The target is homologous-pairing protein 2 homolog, from jawed vertebrates: MSKKDSAAVARILAYLNEKNRPFSAQDVFTNLQKQCGLGKTAVVKAMEQLAQEGKIKEKVYGKQKIYFADQSQFEDVSDADLRKMDDRIGEINTEVQSISQSCRQLDTELKELNSSLTTAEMKAQIQELQAEISGYRERLENIKSATNHVTPEEREKVYKERETYVKEWRKRKRLVSDMMGAILEGYPKSKKHFLEEAGIETDEDHKVTMPNI

The starting design is a helical minibinder of 93 residues: MSDDDDVLDALRALLEEVRDDDDDDDDEYDYYLEKLFQARKNWLDSKHTTPSQRARFWKFFEDADELIESDDDEDRLERLRAAIELFLDFASD

A model of the two together, with the target as the first chain:
Amino acid sequence: MSKKDSAAVARILAYLNEKNRPFSAQDVFTNLQKQCGLGKTAVVKAMEQLAQEGKIKEKVYGKQKIYFADQSQFEDVSDADLRKMDDRIGEINTEVQSISQSCRQLDTELKELNSSLTTAEMKAQIQELQAEISGYRERLENIKSATNHVTPEEREKVYKERETYVKEWRKRKRLVSDMMGAILEGYPKSKKHFLEEAGIETDEDHKVTMPNI
Amino acid sequence: MSDDDDVLDALRALLEEVRDDDDDDDDEYDYYLEKLFQARKNWLDSKHTTPSQRARFWKFFEDADELIESDDDEDRLERLRAAIELFLDFASD
Repeated sequence: MSKKDSAAVARILAYLNEKNRPFSAQDVFTNLQKQCGLGKTAVVKAMEQLAQEGKIKEKVYGKQKIYFADQSQFEDVSDADLRKMDDRIGEINTEVQSISQSCRQLDTELKELNSSLTTAEMKAQIQELQAEISGYRERLENIKSATNHVTPEEREKVYKERETYVKEWRKRKRLVSDMMGAILEGYPKSKKHFLEEAGIETDEDHKVTMPNI
Repeated sequence: MSDDDDVLDALRALLEEVRDDDDDDDDEYDYYLEKLFQARKNWLDSKHTTPSQRARFWKFFEDADELIESDDDEDRLERLRAAIELFLDFASD
């Protein structure tokens, strides 16, 4: 047996005793592949040799072989000691849960503090806004000094007068259109001939469009 | 959901597959055994499994594996179902 084979056997035995749980040969190969670079054939041979020597146990289930550490080498632990261990684990788990909750709460508080502006950042932002407001006030002042000072009452008066004139314009245009339609029923020539002959100038002749009110 | 709940759910799903199987085919039986052993491996590696549970596992392992170690192919699916149910009861404690 080569030194390489002896080292492989010893390493596999140490691994199985350390983990103390059932493995297939494939499991052992996969788990030790990166650490040792052992080939699968070497692992299988080593595990079969260890089982034959009685240093590990082998059980066969259908086509599968399962290997595990010889349990007789391990000290028996009393039920009272196991209960003490379980109680201690329960205490530790409760403490871990409490600490985890506290960490989540602190992380949330940290995120909230990081998302808020510092006093210096708030002061800088206030300065920027104040400068922006001052700029808008200056622009408004310039607009006011350049703007015609028409009161709201004067503006409304002009619009009401405009509305009145547009309504009268619409009324009179309809009246003339109705009269013209009646006349044209008996007129032997085109509408255009009639308008020209009568000396009537239309809004369209002067490129004027009635506002839509 | 903990790793322990995932393992129990996998075991329950496996039990349903075995219950639904009317054919005792060697390849399917070996597949079910592989799934059972993978679930046991995952349970033993779960962070929720206590040292006390790991210490008791070896006594349970002898009892449960007696059901599936048999050379007798007769009723092996029924014995496998029983072994899965026994492991579910053990892991749920």

The binder's second and third helices lie across a site with three parts. Target strands present Tyr61, Ile66 and Phe68, flanked by Lys59 and Gln64. Beside them are the loop of Asn20, Arg21 and Pro22 and the nearby Asp27. Farther along, a target helix mixes nonpolar Leu82, Met85 and Ile89 with acidic Asp79 and Asp86. All structures and changes in binding described here come from computation, and none has been observed experimentally.

The first step, Leu33Tyr/Lys41Ile/Phe61Tyr, lowers predicted affinity. In the starting design, binder Leu33 rests against target Tyr61 and Gly62, Lys41 forms a salt bridge with target Asp27, and Phe61 meets target Phe68. The replacements remove that charge pair and bring hydroxyl groups to nonpolar contacts. Either could be costly, but the variant cannot be placed reliably on the target. The starting design remains the current lead.

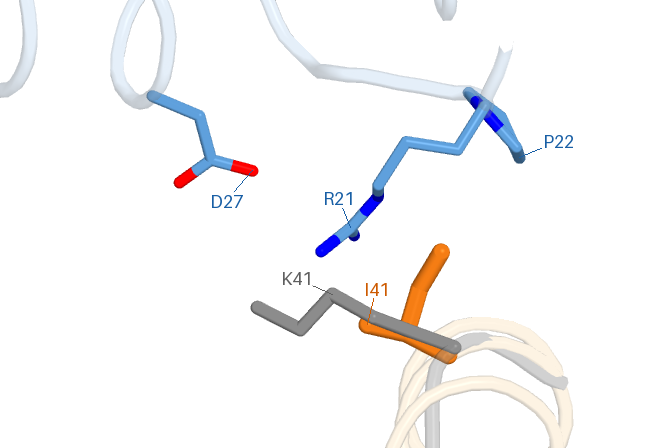
Lys41Ile near target Arg21, Pro22 and Asp27, with the old side chain in gray, the new one in orange and target residues in blue. In every panel, a dashed line is a polar contact in that particular model; some don't hold up in repeat predictions, and the text doesn't count them.

With Glu34Leu/Ala55Asp/Phe61Met, predicted affinity falls sharply. Binder Glu34 only grazes target Gln64, whereas Ala55 lies against target Leu82 and Phe61 against target Phe68. A carboxylate beside a leucine and the loss of an aromatic ring are both plausible penalties, though the model offers no trustworthy complex to check.

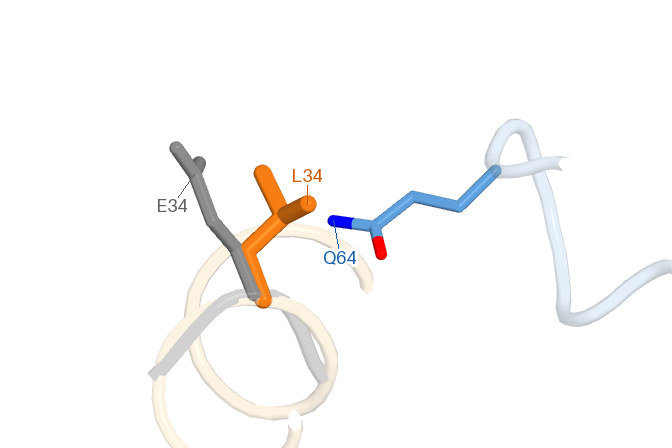
Glu34Leu beside target Gln64, with the variant superimposed on the earlier design's pose.

Lys41Phe/Ser52Pro also ranks lower. It gives up the binder's salt bridge to target Asp27, along with the serine that touches target Leu82 and hydrogen-bonds to Asp86. The variant's position is too uncertain to show what the new side chains do.

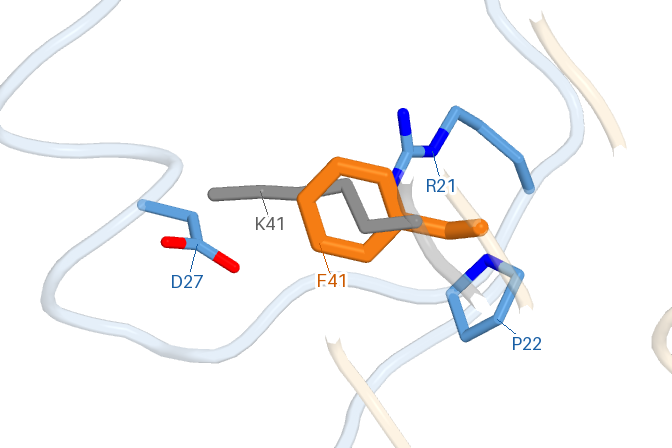
Lys41Phe near target Arg21, Pro22 and Asp27, with the variant overlaid on the earlier design's pose.

Leu36Phe/Phe37Leu/Lys59Arg raises predicted affinity greatly and becomes the current lead. Binder Arg59 forms a salt bridge with target Asp79, where the lysine had no lasting partner, perhaps because arginine reaches farther and offers more hydrogen-bond donors. Leu37 keeps the contact with target Tyr61 but gives up those with Gln64 and Ile66, and binder Phe61 now reaches Ile66. Binder Ser52 slips off target Leu82, and position 36 has no stable target contact before or after. The new charge pair and the repacking may both help, but their shares cannot be separated.

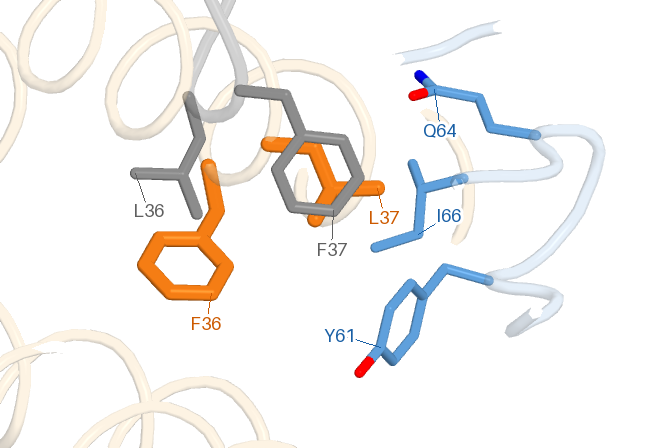
Phe37Leu and Leu36Phe, with target Tyr61, Gln64 and Ile66.

Leu44Trp/Asp65Met underperforms the current lead in silico. Binder Leu44 sits on target Arg21 and Pro22, while the larger tryptophan shifts to Asn20 and Arg21. Met65 still touches target Tyr61, but cannot reproduce the aspartate's hydrogen bond to it or its salt bridge with target Lys59. Binder Leu37 also leaves Tyr61. New contacts from binder Asp30, Arg40 and Lys41 apparently do not make up for these losses.

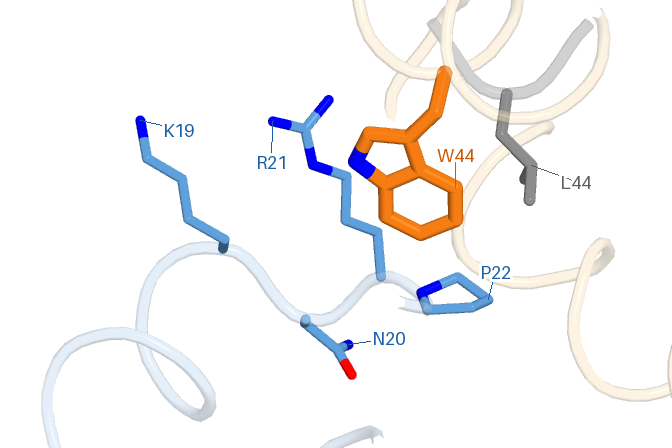
Leu44Trp beside target Lys19, Asn20, Arg21 and Pro22.

Predicted affinity is essentially unchanged by Thr50Gly, which is not kept. This binder loop residue merely brushes target Asp86 as threonine and has no persistent contact as glycine, while binder Ser52 picks up target Met85. The threonine side chain seems to contribute little here.

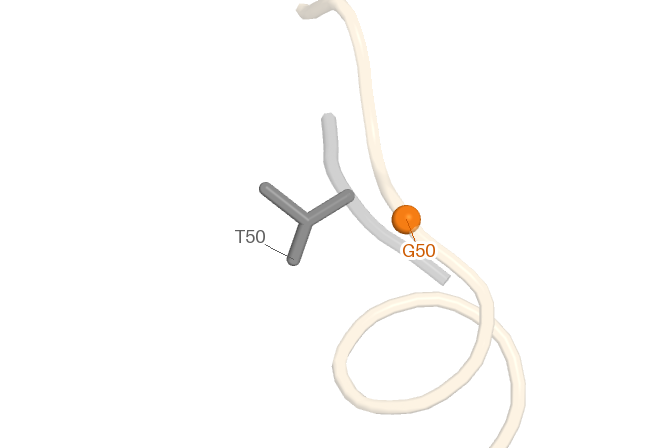
Thr50Gly, with the old binder placed on the new pose and no target residue near enough to draw.

The next step, Leu37Glu, ranks far lower. The glutamate still touches target Tyr61 and also reaches Ile66, but it puts a charge against nonpolar surface, where shedding water is probably expensive. Binder Asp65 loses its salt bridge with target Lys59, and binder Ile68 leaves Tyr61. Fresh contacts with target Gly62 and Lys63 do not rescue the design. Since only one residue changes, this is direct evidence that the model prefers a hydrophobic side chain to an acid here.

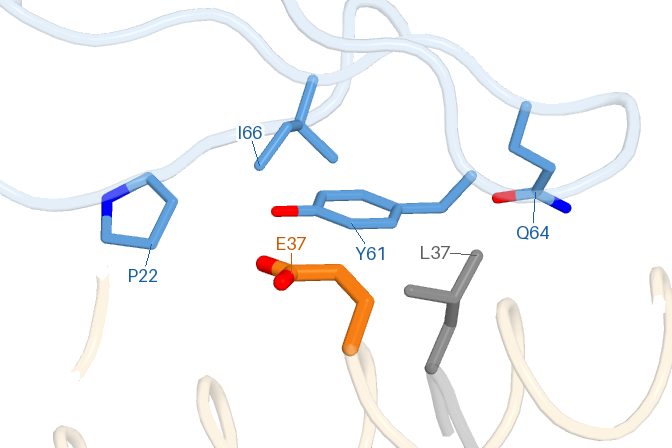
Leu37Glu among target Pro22, Tyr61, Gln64 and Ile66.

Predicted affinity decreases steeply with Asp45Glu/Phe61His/Glu69Arg, and no dependable binding arrangement emerges. In the current lead, binder Asp45 pairs with target Arg21, Phe61 covers target Ile66 and Phe68, and Glu69 pairs with target Lys59. The replacements lengthen the first acid, make the ring more polar and set a positive charge near the lysine. Any of these could contribute.

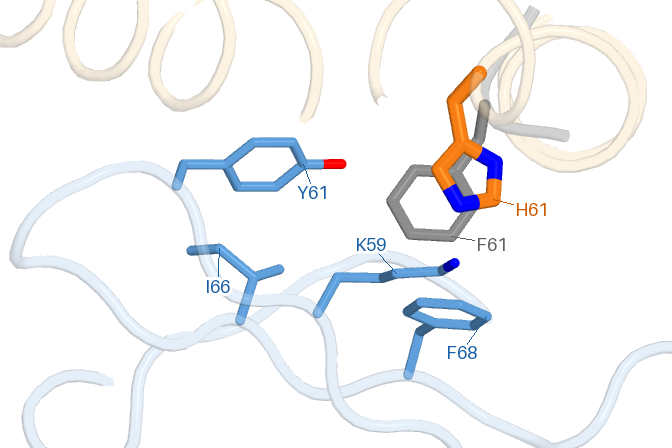
Phe61His near target Lys59, Tyr61, Ile66 and Phe68.

Leu44Met/Ser52Asp/Arg59Tyr ranks much worse, also without a credible pose. Tyrosine cannot maintain binder Arg59's salt bridge with target Asp79. An aspartate at 52, where serine lightly touches target Leu82 and Asp86, may be repelled by that acid. Methionine also substitutes a flexible chain for the leucine lying on target Arg21 and Pro22.

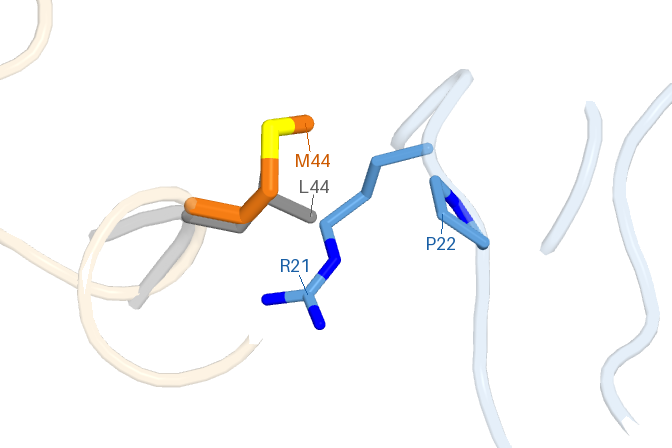
Leu44Met by target Arg21 and Pro22, with the variant superimposed on the earlier design's pose.

Phe57Leu by itself causes a large decrease in predicted affinity. Binder Phe57 lies against target Pro22, and with leucine the model no longer settles on a complex. Aromatic faces stack well on proline rings, so hydrophobicity alone may be insufficient here, although the phenylalanine could also be supporting the binder's own fold.

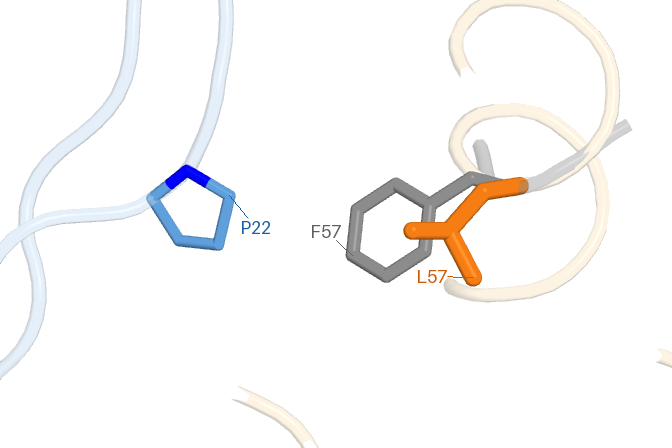
Phe57Leu next to target Pro22.

Arg40Gln outperforms the current lead in silico and takes its place. Binder Arg40 only skims target Tyr61 and Ile66, and the glutamine has no regular contact. Binder Glu69 even loses its salt bridge with target Lys59. Removing a charge near nonpolar surface might help, but the contacts do not explain the gain.

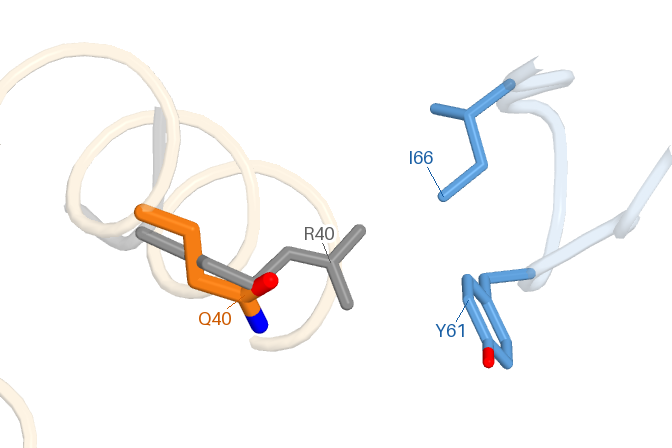
Arg40Gln with target Tyr61 and Ile66.

Ser52Ala/Phe61Asp brings a steep fall in predicted affinity. In the current lead, binder Ser52 touches target Leu82 and hydrogen-bonds to Asp86, whereas alanine meets Met85 instead. Binder Phe61 spans target Tyr61, Ile66 and Phe68, and the aspartate trades that whole patch for a salt bridge with target Lys59. Binder Leu37 and Leu44 also lose some packing. Salt bridges appear from binder Asp27 to target Lys63 and from binder Lys41 to target Asp27, but such pairs are probably poor compensation for buried nonpolar surface.

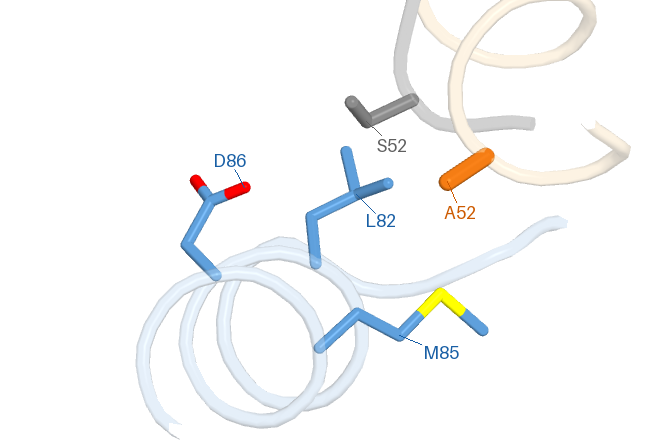
Ser52Ala near target Leu82, Met85 and Asp86.

Predicted affinity increases with Ser52Pro/Arg54Ile, and this design becomes the current lead. Binder Pro52 gives up the serine's contact with target Leu82 and its hydrogen bond to Asp86, and nestles against Met85, Asp86 and Ile89. Proline is well tolerated in the first turn of a helix, and its ring suits this partly nonpolar face. Ile54 loses the arginine's hydrogen bond to the backbone of target Lys19 and only grazes Lys19 and Asn20. The contacts point toward the proline, but it is not tested alone, and it ranked lower alongside Lys41Phe in the starting design.

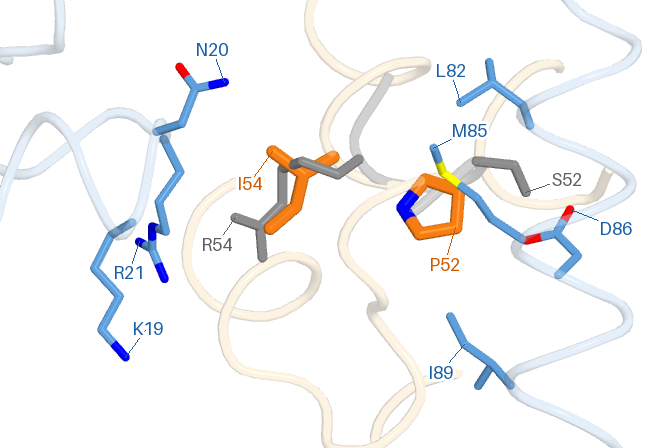
Ser52Pro and Arg54Ile, with target Lys19, Asn20, Arg21, Leu82, Met85, Asp86 and Ile89.

Lys41Phe, now made alone, ranks about level with the current lead and is not retained. Binder Lys41 here leans on target Asp27 without a salt bridge, and the phenylalanine turns to target Pro22, Phe23 and Ile66. The added packing brings no clear benefit, so the position appears tolerant in this background.

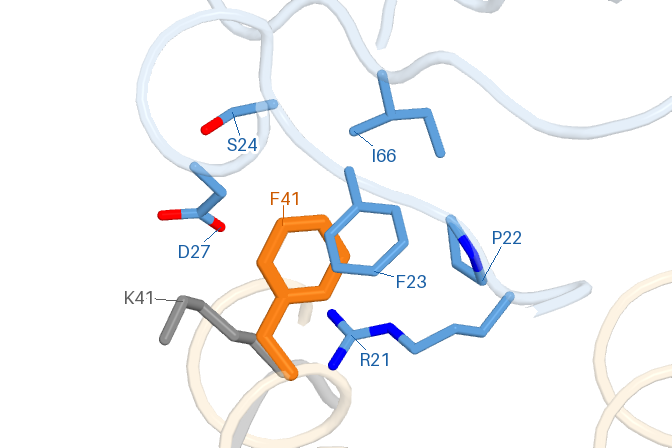
Lys41Phe among target Arg21, Pro22, Phe23, Ser24, Asp27 and Ile66.

Asp20Ala/Glu28Asp leaves predicted affinity about where it was. Neither binder position, in the first and second helices respectively, engages the target consistently before or after, which fits the lack of effect. The current lead stays.

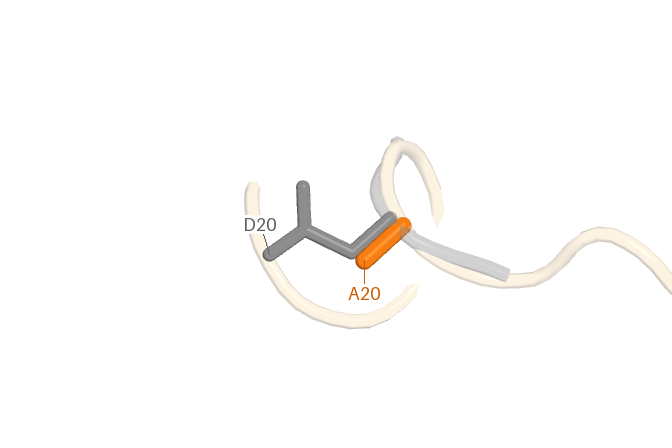
Asp20Ala, with no target residue close enough to be shown.

Pro52Tyr makes no clear difference to the ranking, so proline is kept. The tyrosine moves off target Met85 and Ile89 and lies along Asp79, Leu82, Arg83 and Asp86, hydrogen-bonding to Arg83 and, through its backbone, to Asp86. Binder Pro51 takes over Met85 and Ile89, and Thr50 exchanges Ile89 for a hydrogen bond to Asp86. However, binder Arg56 loses both its packing on target Leu82 and its salt bridge with Asp86. The gains and losses seem to cancel.

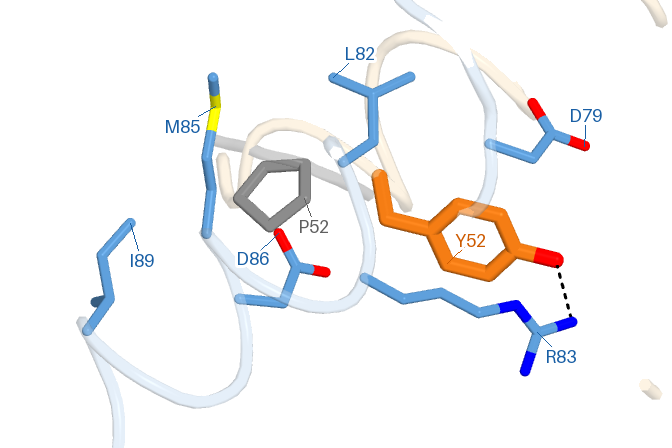
Pro52Tyr along target Asp79, Leu82, Arg83, Met85, Asp86 and Ile89.

Trp58Lys/Phe61Met underperforms by a wide margin in silico and yields no reliable complex. Binder Trp58 hydrogen-bonds to target Asn20, including its backbone, and fits against Asn20, Arg21, Pro22, Phe68 and Gln71. Phe61 covers the adjoining target Tyr61, Ile66 and Phe68. Flexible chains are unlikely to fill the space of these rings, though the loss cannot be assigned to either replacement alone.

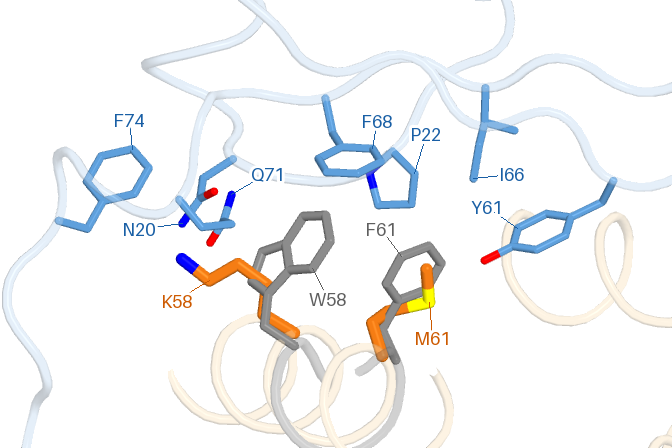
Trp58Lys/Phe61Met with target Asn20, Pro22, Tyr61, Ile66, Phe68, Gln71 and Phe74, the variant overlaid on the earlier design's pose.

With Glu69Asp, predicted affinity holds roughly steady, and the replacement is not adopted. Binder Glu69 rests on target Tyr61, while the shorter acid forms a salt bridge with target Lys59, and binder Ala55 gains contact with target Leu82. Either acid seems to serve at this edge of the site.

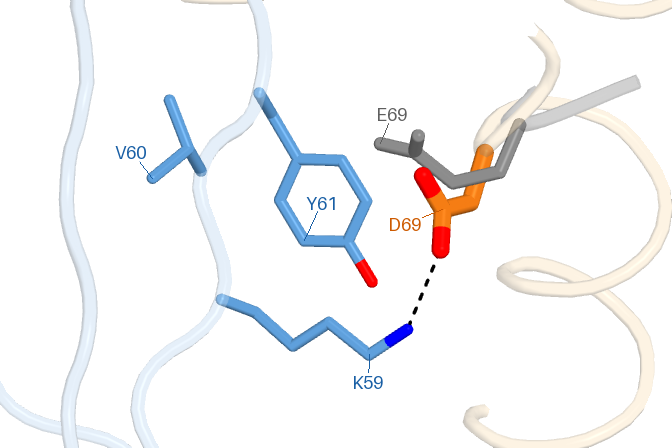
Glu69Asp beside target Lys59, Val60 and Tyr61.

The best design overall carries Leu36Phe/Phe37Leu/Arg40Gln/Ser52Pro/Arg54Ile/Lys59Arg. It ranks far above the start, and its interface is predicted with confidence.

Its sequence is: MSDDDDVLDALRALLEEVRDDDDDDDDEYDYYLEKFLQAQKNWLDSKHTTPPQIARFWRFFEDADELIESDDDEDRLERLRAAIELFLDFASD

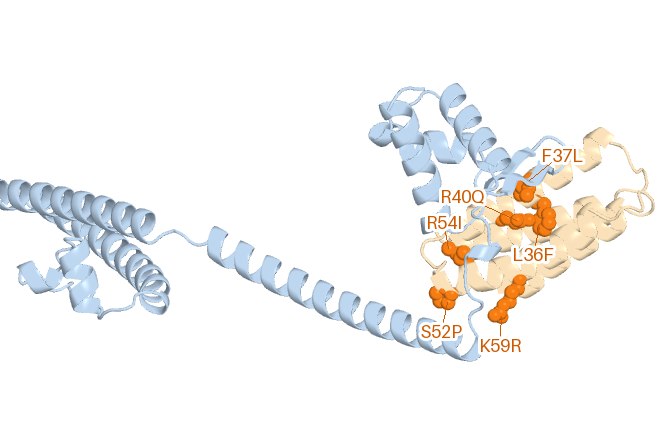
The whole final complex, with the target in pale blue, the binder in pale orange and side chains that differ from the start as orange spheres.

The predictions favor a binder with an aromatic center: Phe57 on target Pro22, Trp58 between the target's Asn20 loop and Phe68, and Phe61 across target Tyr61, Ile66 and Phe68. Only Phe57 is tested alone, but every design that alters one of these rings ranks lower. Around them, the model favors leucine at binder position 37 against target Tyr61, and the best design retains Leu33 on the same tyrosine and Leu44 on target Arg21 and Pro22.

At the rim, the favored design matches the target's charges. Binder Asp45 meets target Arg21, and Asp65 meets target Lys59 and Tyr61. Binder Arg59 and Arg56 answer Asp79 and Asp86 on the target helix, where proline or tyrosine at binder position 52 does about equally well. Neutral glutamine is preferred to arginine at binder position 40, while positions 41, 50 and 69 show some latitude.

The predictions argue against shrinking the central rings, placing acids on the nonpolar patch, or disrupting the charge pairs with target Asp79 and Lys59 made by binder Arg59 and Asp65, although that last lesson rests on combined replacements. They also suggest that a new contact is worth little when it displaces a well-matched one.